Side-chain edits in a nanobody modelled against a prephenate dehydrogenase dimerization domain

The starting design is a nanobody (VHH) that lies across a largely helical surface of its target, a prephenate dehydrogenase dimerization domain-containing protein from Negativicutes. Every structure and outcome described here is a computational estimate, and none has been measured. Residues are numbered sequentially along each chain, without an antibody numbering scheme.

Target sequence: MDLIRNMALALGCRHVPSITPEEHDRHIAYTSDLTHVLAAALINSPSLKEDTKYFTGGSFRDETRVADINSSLWTDLFLANRENLLLEIDRFTESLSAIKTALDRADKNTLHELLEKAGKRKRNLTAADKI

Starting design: QVQLVESGGGLVQAGGSLRLSCAASGFTLSMSHVHWYRQAPGKEREWVAAILSSPSNTHYADSVKGRFTISRDNAKNTVYLQMNSLKPEDTAVYYCNVIRFRPSGGPDQYWGQGTQVTVSS

Modelled complex:
Amino acid sequence: MDLIRNMALALGCRHVPSITPEEHDRHIAYTSDLTHVLAAALINSPSLKEDTKYFTGGSFRDETRVADINSSLWTDLFLANRENLLLEIDRFTESLSAIKTALDRADKNTLHELLEKAGKRKRNLTAADKI
Amino acid sequence: QVQLVESGGGLVQAGGSLRLSCAASGFTLSMSHVHWYRQAPGKEREWVAAILSSPSNTHYADSVKGRFTISRDNAKNTVYLQMNSLKPEDTAVYYCNVIRFRPSGGPDQYWGQGTQVTVSS
């Protein structure tokens, strides 16, 4: 699997990912399946009211973009990648719980560290796109 | 032009076997997810089986588990549904649905035109 990727890197090629089919299924669970789960969960919040539309901005629109979901299709897609998706939901829940715990304890230092970590990881992800 | 063609359907006696094929042209099936659906006359389309990018990552509806096997041959750009121990209730038009993941946008869906399977008692 990695021979073609290693040759491309040795020749100075960038952005030539070599992944196994199993790695691809895990990536899809994180980048596609989980994001649809999160958008659906956010829209299904009991905080959503009829007047919510007057208080939304770009961030709410971005996070809920995929929530107008074809329910029959995505039910089948979620169940087909179920094992990987459950793992990604667990990982997200742990990350979310860390933020919630810091807030519950008014732990300014931990909350700052978690937000700084997210910003650094996002900047690193964006820098890779520039090459 | 992107195209999916199902084949391998036909008339078979109960207890018999058929192998359906879903062949893609105009794009590569590798790293795609493929689902089989079926639709009997007067009924809603029913999910049957799925194979993800990993050939070992396969899933089946309870009604076909143990009798049907989904597989992929990426070199032939084709997904198969091996149907054994066929029953009259398996009679339907069978469709493949390919989910293609893209770096931007997507996922995209592609559907074939279907292949008829008829199981006589």

The binder meets two stretches of the target. CDR1 and CDR2 cover the first, from Pro21 to Ile28, where the target's Asp25 receives hydrogen bonds from the binder's His33, Ser53, Ser54 and Asn57. On the second, from Leu73 to Asn81, CDR3 rests against Leu73, Trp74 and Leu77, the framework residues Tyr37 and Trp47 meet Asp76, and CDR2 reaches Ala80 and Asn81. Each trial is compared with the parent, meaning the best design so far.

If N97R, I99L and Q109R are introduced together, the target is predicted to find the binder a looser partner. In the parent, these CDR3 residues face a hydrophobic patch: Ile99 lies against the target's Leu77, Gln109 against Leu73, and Asn97 just grazes Leu73. The variant has no reliable pose. Two long, charged arginines may suit this patch poorly, though the altered branching at position 99 could also matter.

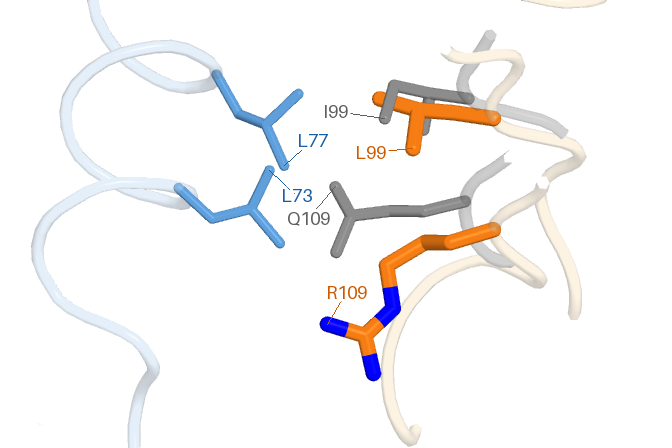
I99L and Q109R beside the target's Leu73 and Leu77, with old side chains in gray, new ones in orange and target residues in blue. Dashes in these pictures mark polar contacts in a single prediction; some don't hold up in repeat predictions, and the text doesn't count them.

The next trial, S30R, is probably indistinguishable from the parent in predicted binding. Ser30 in CDR1 has no lasting contact, whereas the arginine reaches the target's Asp2 and forms a salt bridge. An exposed ion pair may barely repay the cost of displacing water and restraining a flexible side chain. The parent is kept.

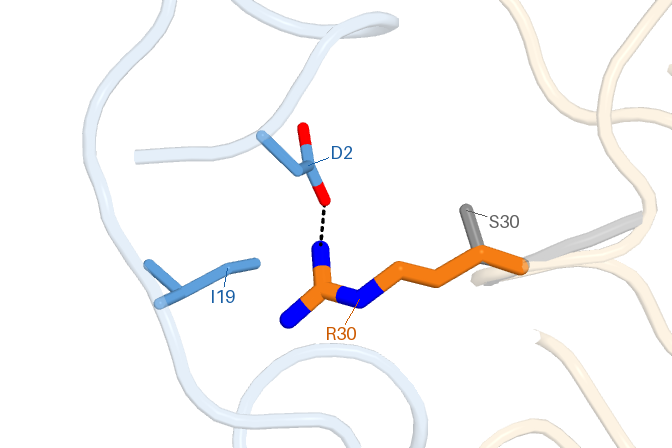
S30R near the target's Asp2 and Ile19, with the old binder laid onto the new pose.

The binder with S54R, N57E and F101M should bind far less avidly than the parent, according to the model. In CDR2, Ser54 hydrogen-bonds to the target's Glu22 and Asp25, and Asn57 to Asp25, while Phe101 in CDR3 covers His24 and Ile28. The variant cannot be placed with confidence. Glu57 would put a negative charge beside Asp25, Arg54 needs much more room than serine, and Met101 gives up a flat ring; any of these could contribute.

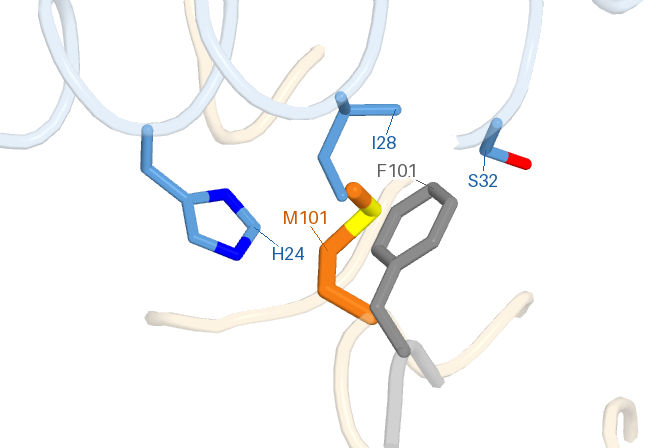
F101M near the target's His24, Ile28 and Ser32, with the variant laid onto the earlier design's pose.

The combination of M31F, F101Y and G106D is a predicted improvement on the parent. In CDR1, Phe31 keeps the methionine's contacts with the target's Pro21 and His24 and extends to Ile19. In CDR3, Tyr101 retains His24 and Ile28 and adds Ser32, while Asp106 forms a salt bridge with Arg65 where glycine had no steady partner. Broader aromatic coverage and a complementary charge are both plausible benefits, which this trial cannot separate. All three edits are carried forward.

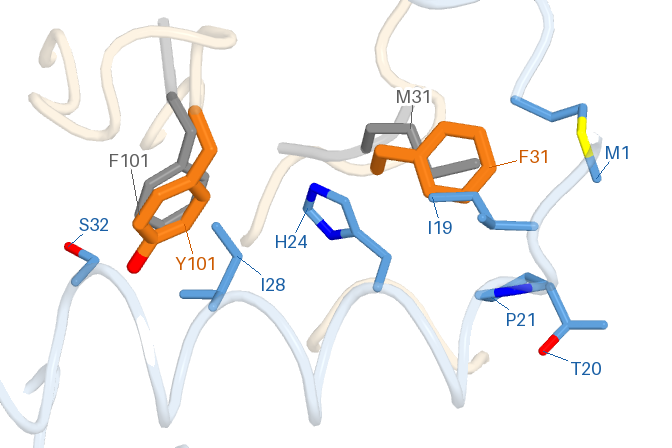
M31F and F101Y among the target's Ile19, Pro21, His24, Ile28 and Ser32.

With H33F, predicted affinity is greatly diminished relative to the parent. His33 in CDR1 hydrogen-bonds to the target's Asp25, which phenylalanine cannot do, and no dependable pose emerges. In this parent, the slightly larger ring may lack the room to make up for that bond through packing.

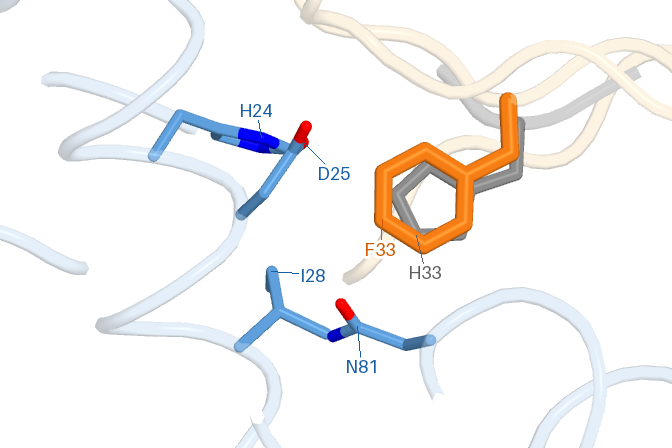
H33F beside the target's His24, Asp25, Ile28 and Asn81.

If L52Y, S53T and D106P are made together, the binder is expected to be a far looser partner. In the parent's CDR2, Leu52 sits against the target's Asp25, Ala80 and Asn81, and Ser53 hydrogen-bonds to His24 and Asp25. The variant's placement is uncertain. Tyrosine and threonine both add bulk to a closely fitted loop, while proline removes the charge that pairs with Arg65 and constrains the CDR3 backbone, so several causes are possible.

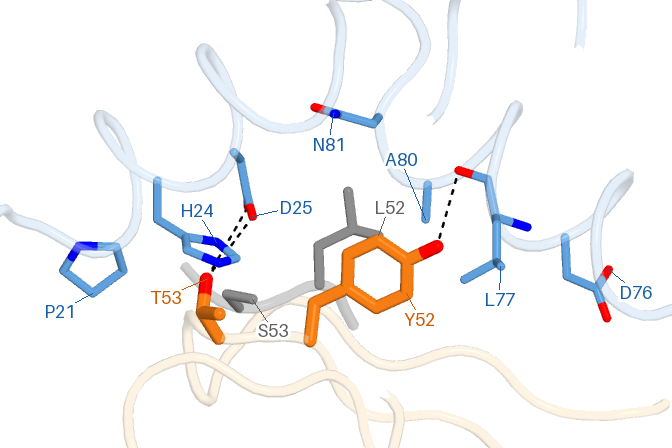
L52Y and S53T near the target's Pro21, His24, Asp25, Ala80 and Asn81.

Reverting one CDR3 residue with Y101F gives a binder that is probably looser than the parent in the model. Tyr101 contacts the target's His24, Ile28 and Ser32, but the phenylalanine keeps only Ile28. Since only a hydroxyl is removed, that group appears to help seat the ring, perhaps by extending it toward the polar Ser32. Tyrosine stays.

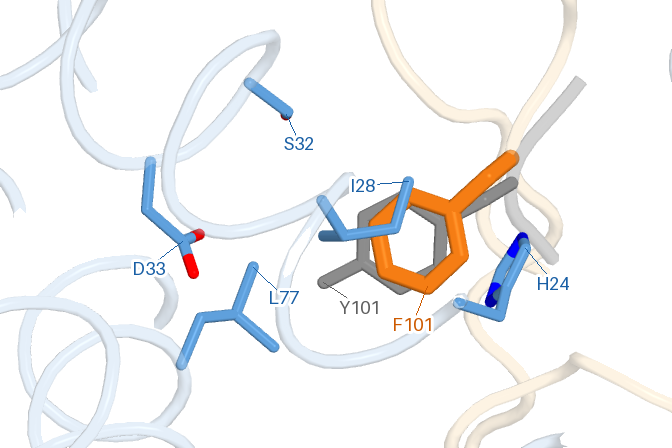
Y101F beside the target's His24, Ile28, Ser32 and Leu77.

The binder carrying T28E, L52D and D106E is predicted to bind far less avidly than the parent, and it has no well-defined pose. Thr28 in CDR1 has no steady contact to lose, and Glu106 preserves the charge that faces the target's Arg65, although at a different reach. The likeliest difficulty is Asp52, which replaces a leucine lying against Asp25 with a like charge, but the trial does not isolate it.

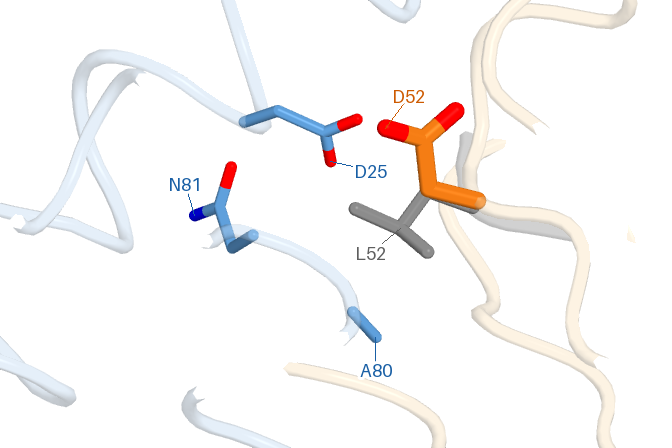
L52D beside the target's Asp25, Ala80 and Asn81.

Together, T28S, Y101F and Q109M produce essentially no predicted change from the parent. Position 28 stays clear of the target, and Phe101 touches His24 and Ile28 but loses Ser32. Met109 adds the target's Trp74 to the glutamine's contact with Leu73, and the binder's Asn57 gains a hydrogen bond to Asp25. Because Y101F alone is unfavorable, the other changes may compensate, possibly through the methionine's hydrophobic packing. None is carried forward.

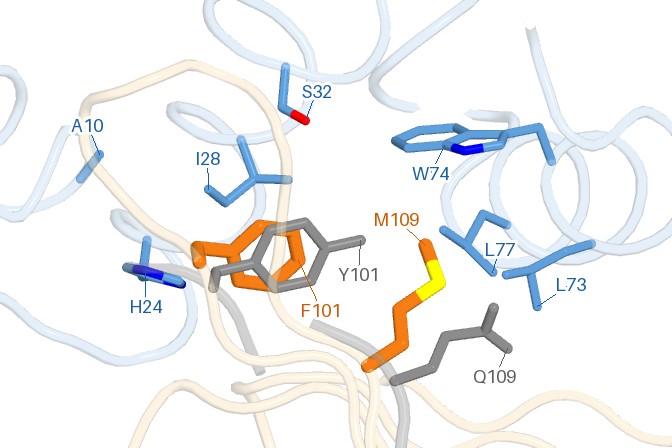
Y101F and Q109M near the target's His24, Ile28, Ser32, Leu73 and Trp74.

With A50Q, modelled affinity falls far below that of the parent. Ala50 in CDR2 only brushes the target's Ala80, and the glutamine variant finds no convincing pose. A light contact need not mean spare room: the surfaces may approach too closely here to admit a longer, polar side chain.

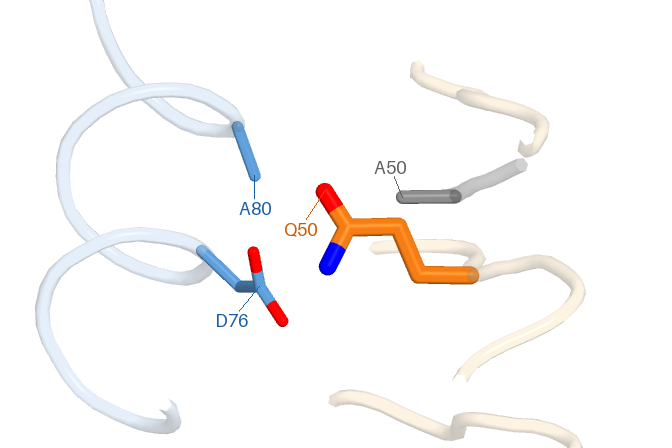
A50Q beside the target's Asp76 and Ala80.

If S53K and Q109W are engineered in, the target is predicted to find the binder a much looser partner. Ser53 fits against the target's Pro21, His24 and Asp25, and Gln109 rests on Leu73. Lysine might seem suited to an acidic neighbor and tryptophan to a hydrophobic one, yet the complex cannot be modelled reliably. Both are much larger than the residues they replace, and either may obstruct the fit.

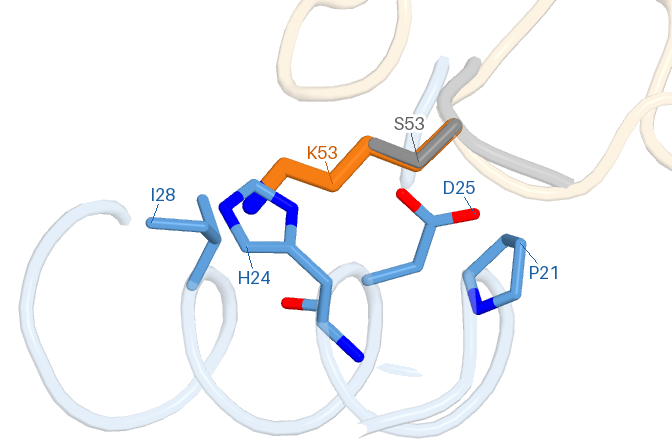
S53K near the target's Pro21, His24, Asp25 and Ile28, with the variant laid onto the earlier design's pose.

The pair L52G and S53A probably binds more tightly than the parent, as computed. Gly52 gives up the leucine's packing and only skims the target's Asp25. Ala53 loses the serine's side-chain hydrogen bonds, but lies against Pro21 and His24 and keeps the backbone bond to Asp25. Meanwhile the binder's Asn57 gains hydrogen bonds to Asp25 and Asn81, and His59 gains one to Glu83. Trimming CDR2 seems to let the rest of the loop settle against the target. Both edits pass into the new parent.

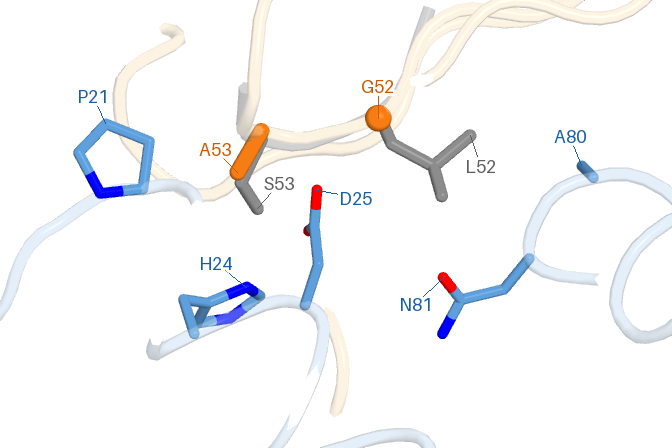
L52G and S53A among the target's Pro21, His24, Asp25, Ala80 and Asn81.

The binder with G52N, I99M and G105V is expected to bind far less avidly than the parent. Gly52 lies close to the target's Asp25, Ile99 covers Leu77, and Gly105 in CDR3 passes lightly over His36, Arg65 and Trp74. No trustworthy pose is obtained. Replacing the glycines could crowd these approaches or restrict the loops, and methionine may fit Leu77 less well than isoleucine.

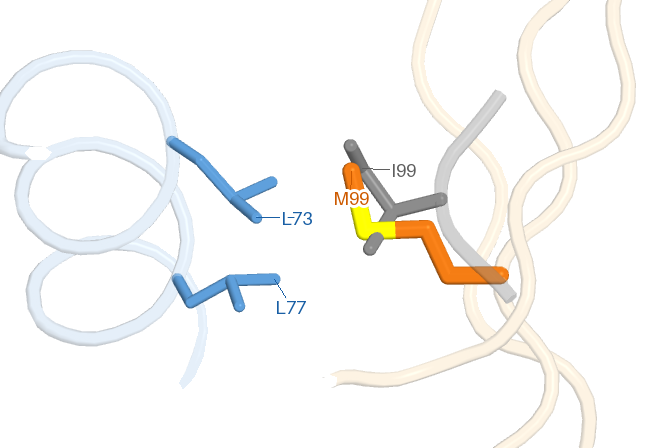
I99M beside the target's Leu73 and Leu77.

G52D with Q109F is a large predicted regression from the parent, and the variant's position on the target is unresolved. Aspartate again brings a negative charge toward the target's Asp25, while phenylalanine places a rigid ring where Gln109 meets Leu73. The result resembles the earlier trials containing Asp52 or Trp109, although neither edit is tested alone.

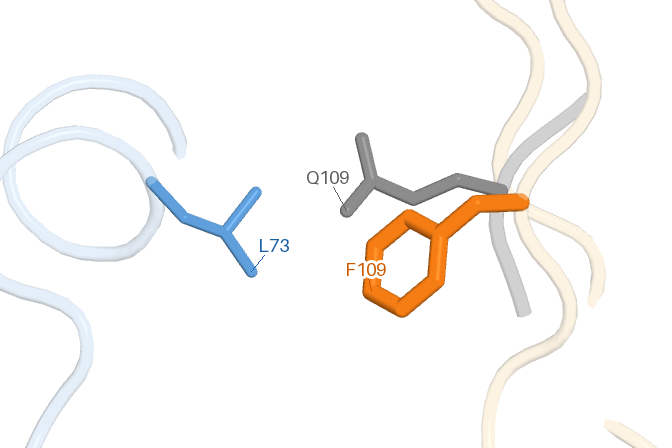
Q109F beside the target's Leu73, with the variant laid onto the earlier design's pose.

With S54T, predicted affinity is diminished relative to the parent. In CDR2, threonine keeps the backbone bond to the target's Asp25, but trades the serine's hydrogen bond to Glu22 for bonds to Asp25 and the backbone of Pro21. The binder's His59 loses its bond to Glu83 and gains one to the backbone of Leu79, and His33 now touches Asn81. The added methyl may shift the loop away from the two glutamates, though these exchanges do not clearly explain the loss. Ser54 is retained.

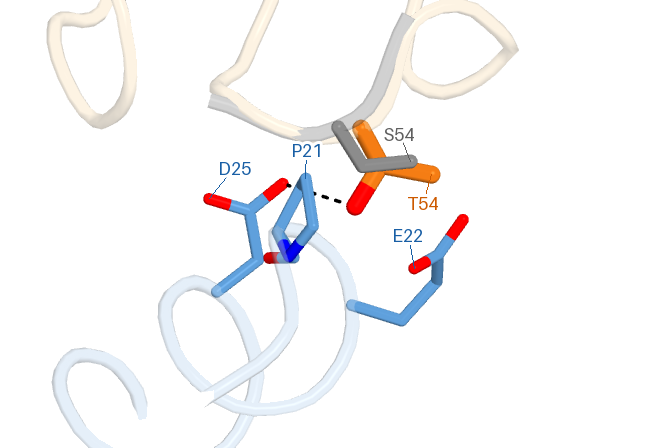
S54T beside the target's Pro21, Glu22 and Asp25.

If H33F is introduced into the present parent, the target is predicted to find it a tighter partner. The histidine's hydrogen bond to Asp25 is again lost, but Phe33 now nestles against the target's His24, Asp25, Ala80 and Asn81. The binder's Ala50 also settles onto Ala80, and Tyr101 onto Leu77. This parent differs from the one in the earlier H33F trial only by L52G and S53A, and Leu52 used to cover Asp25, Ala80 and Asn81. The ring therefore appears to use space that the leucine vacated. H33F is carried forward.

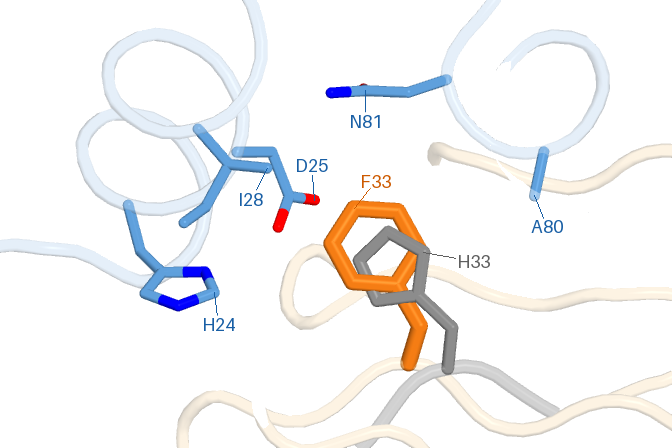
H33F among the target's His24, Asp25, Ile28, Ala80 and Asn81.

The pair F33S and N57S is probably far looser than the parent, by prediction, and yields no credible pose. Serine at position 33 cannot fill the space that the ring occupies between the target's two helical stretches. At position 57, it is probably too short to bond to both Asp25 and Asn81 as asparagine does. Either loss could account for the result.

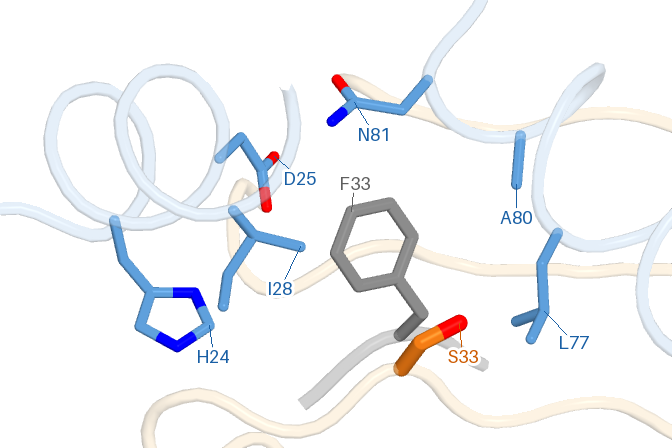
F33S near the target's His24, Asp25, Ala80 and Asn81.

The binder with S30R is predicted to bind about as avidly as the parent. Ser30 still has no steady contact, and this time the arginine merely grazes the target's Ile19 and Pro21. Two similar outcomes with different contacts suggest that this CDR1 position is peripheral. The edit is not kept.

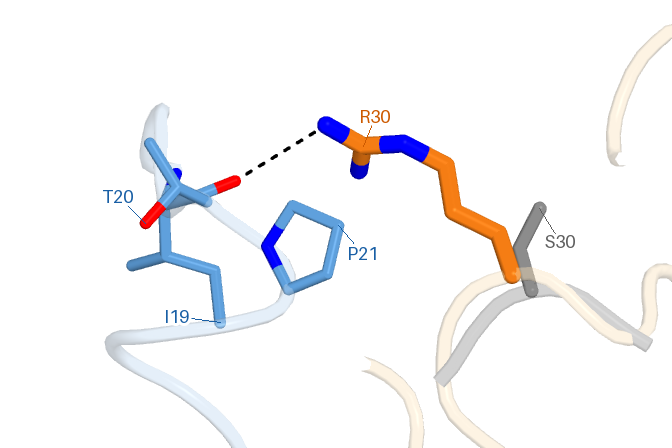
S30R near the target's Ile19, Thr20 and Pro21.

The best design overall carries M31F, H33F, L52G, S53A, F101Y and G106D. It is predicted to bind far better than the starting design, with moderate confidence in the modelled interface.

Final design: QVQLVESGGGLVQAGGSLRLSCAASGFTLSFSFVHWYRQAPGKEREWVAAIGASPSNTHYADSVKGRFTISRDNAKNTVYLQMNSLKPEDTAVYYCNVIRYRPSGDPDQYWGQGTQVTVSS

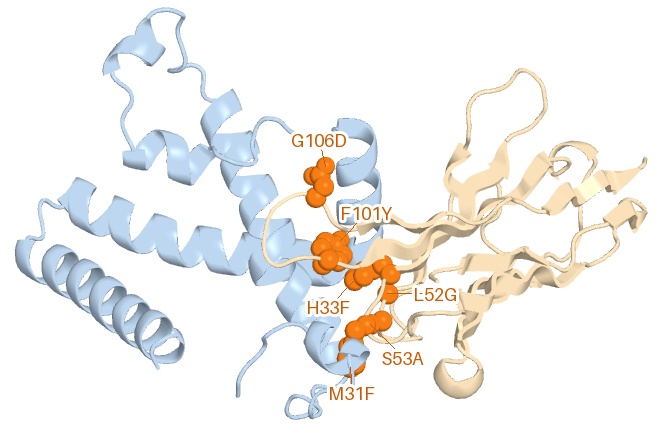
The whole final complex, with the target in pale blue, the binder in pale orange and the side chains that differ from the start as orange spheres.

For this target, the predictions favor aromatic packing beside a compact CDR2. The binder's Phe31 covers the target's Ile19 and His24, and Tyr101 spans Ile28, Ser32, Trp74 and Leu77. Phe33 bridges the two helical stretches, but is favored only with the small Gly52 and Ala53 beside it. The target's Asp25 is met by backbone hydrogen bonds from positions 53 and 54 and by the neutral Asn57, while Ser54 and His59 bond to Glu22 and Glu83. Ile99 and Pro107 supply hydrophobic cover for Leu77, and the framework's Tyr37 and Trp47 remain against Asp76, although these last three binder positions are never varied. Asp106 ends up against the target's Leu73 and Trp74, so its earlier salt bridge with Arg65 should not be assumed essential.

The predictions disfavor enlarging positions 50 and 54 and, on evidence from combined edits, adding bulk at 52 or 53, placing acidic side chains near the target's Asp25, or putting arginine or an aromatic ring at 109. Arginine at the peripheral position 30 brings no predicted gain, even when it forms a salt bridge.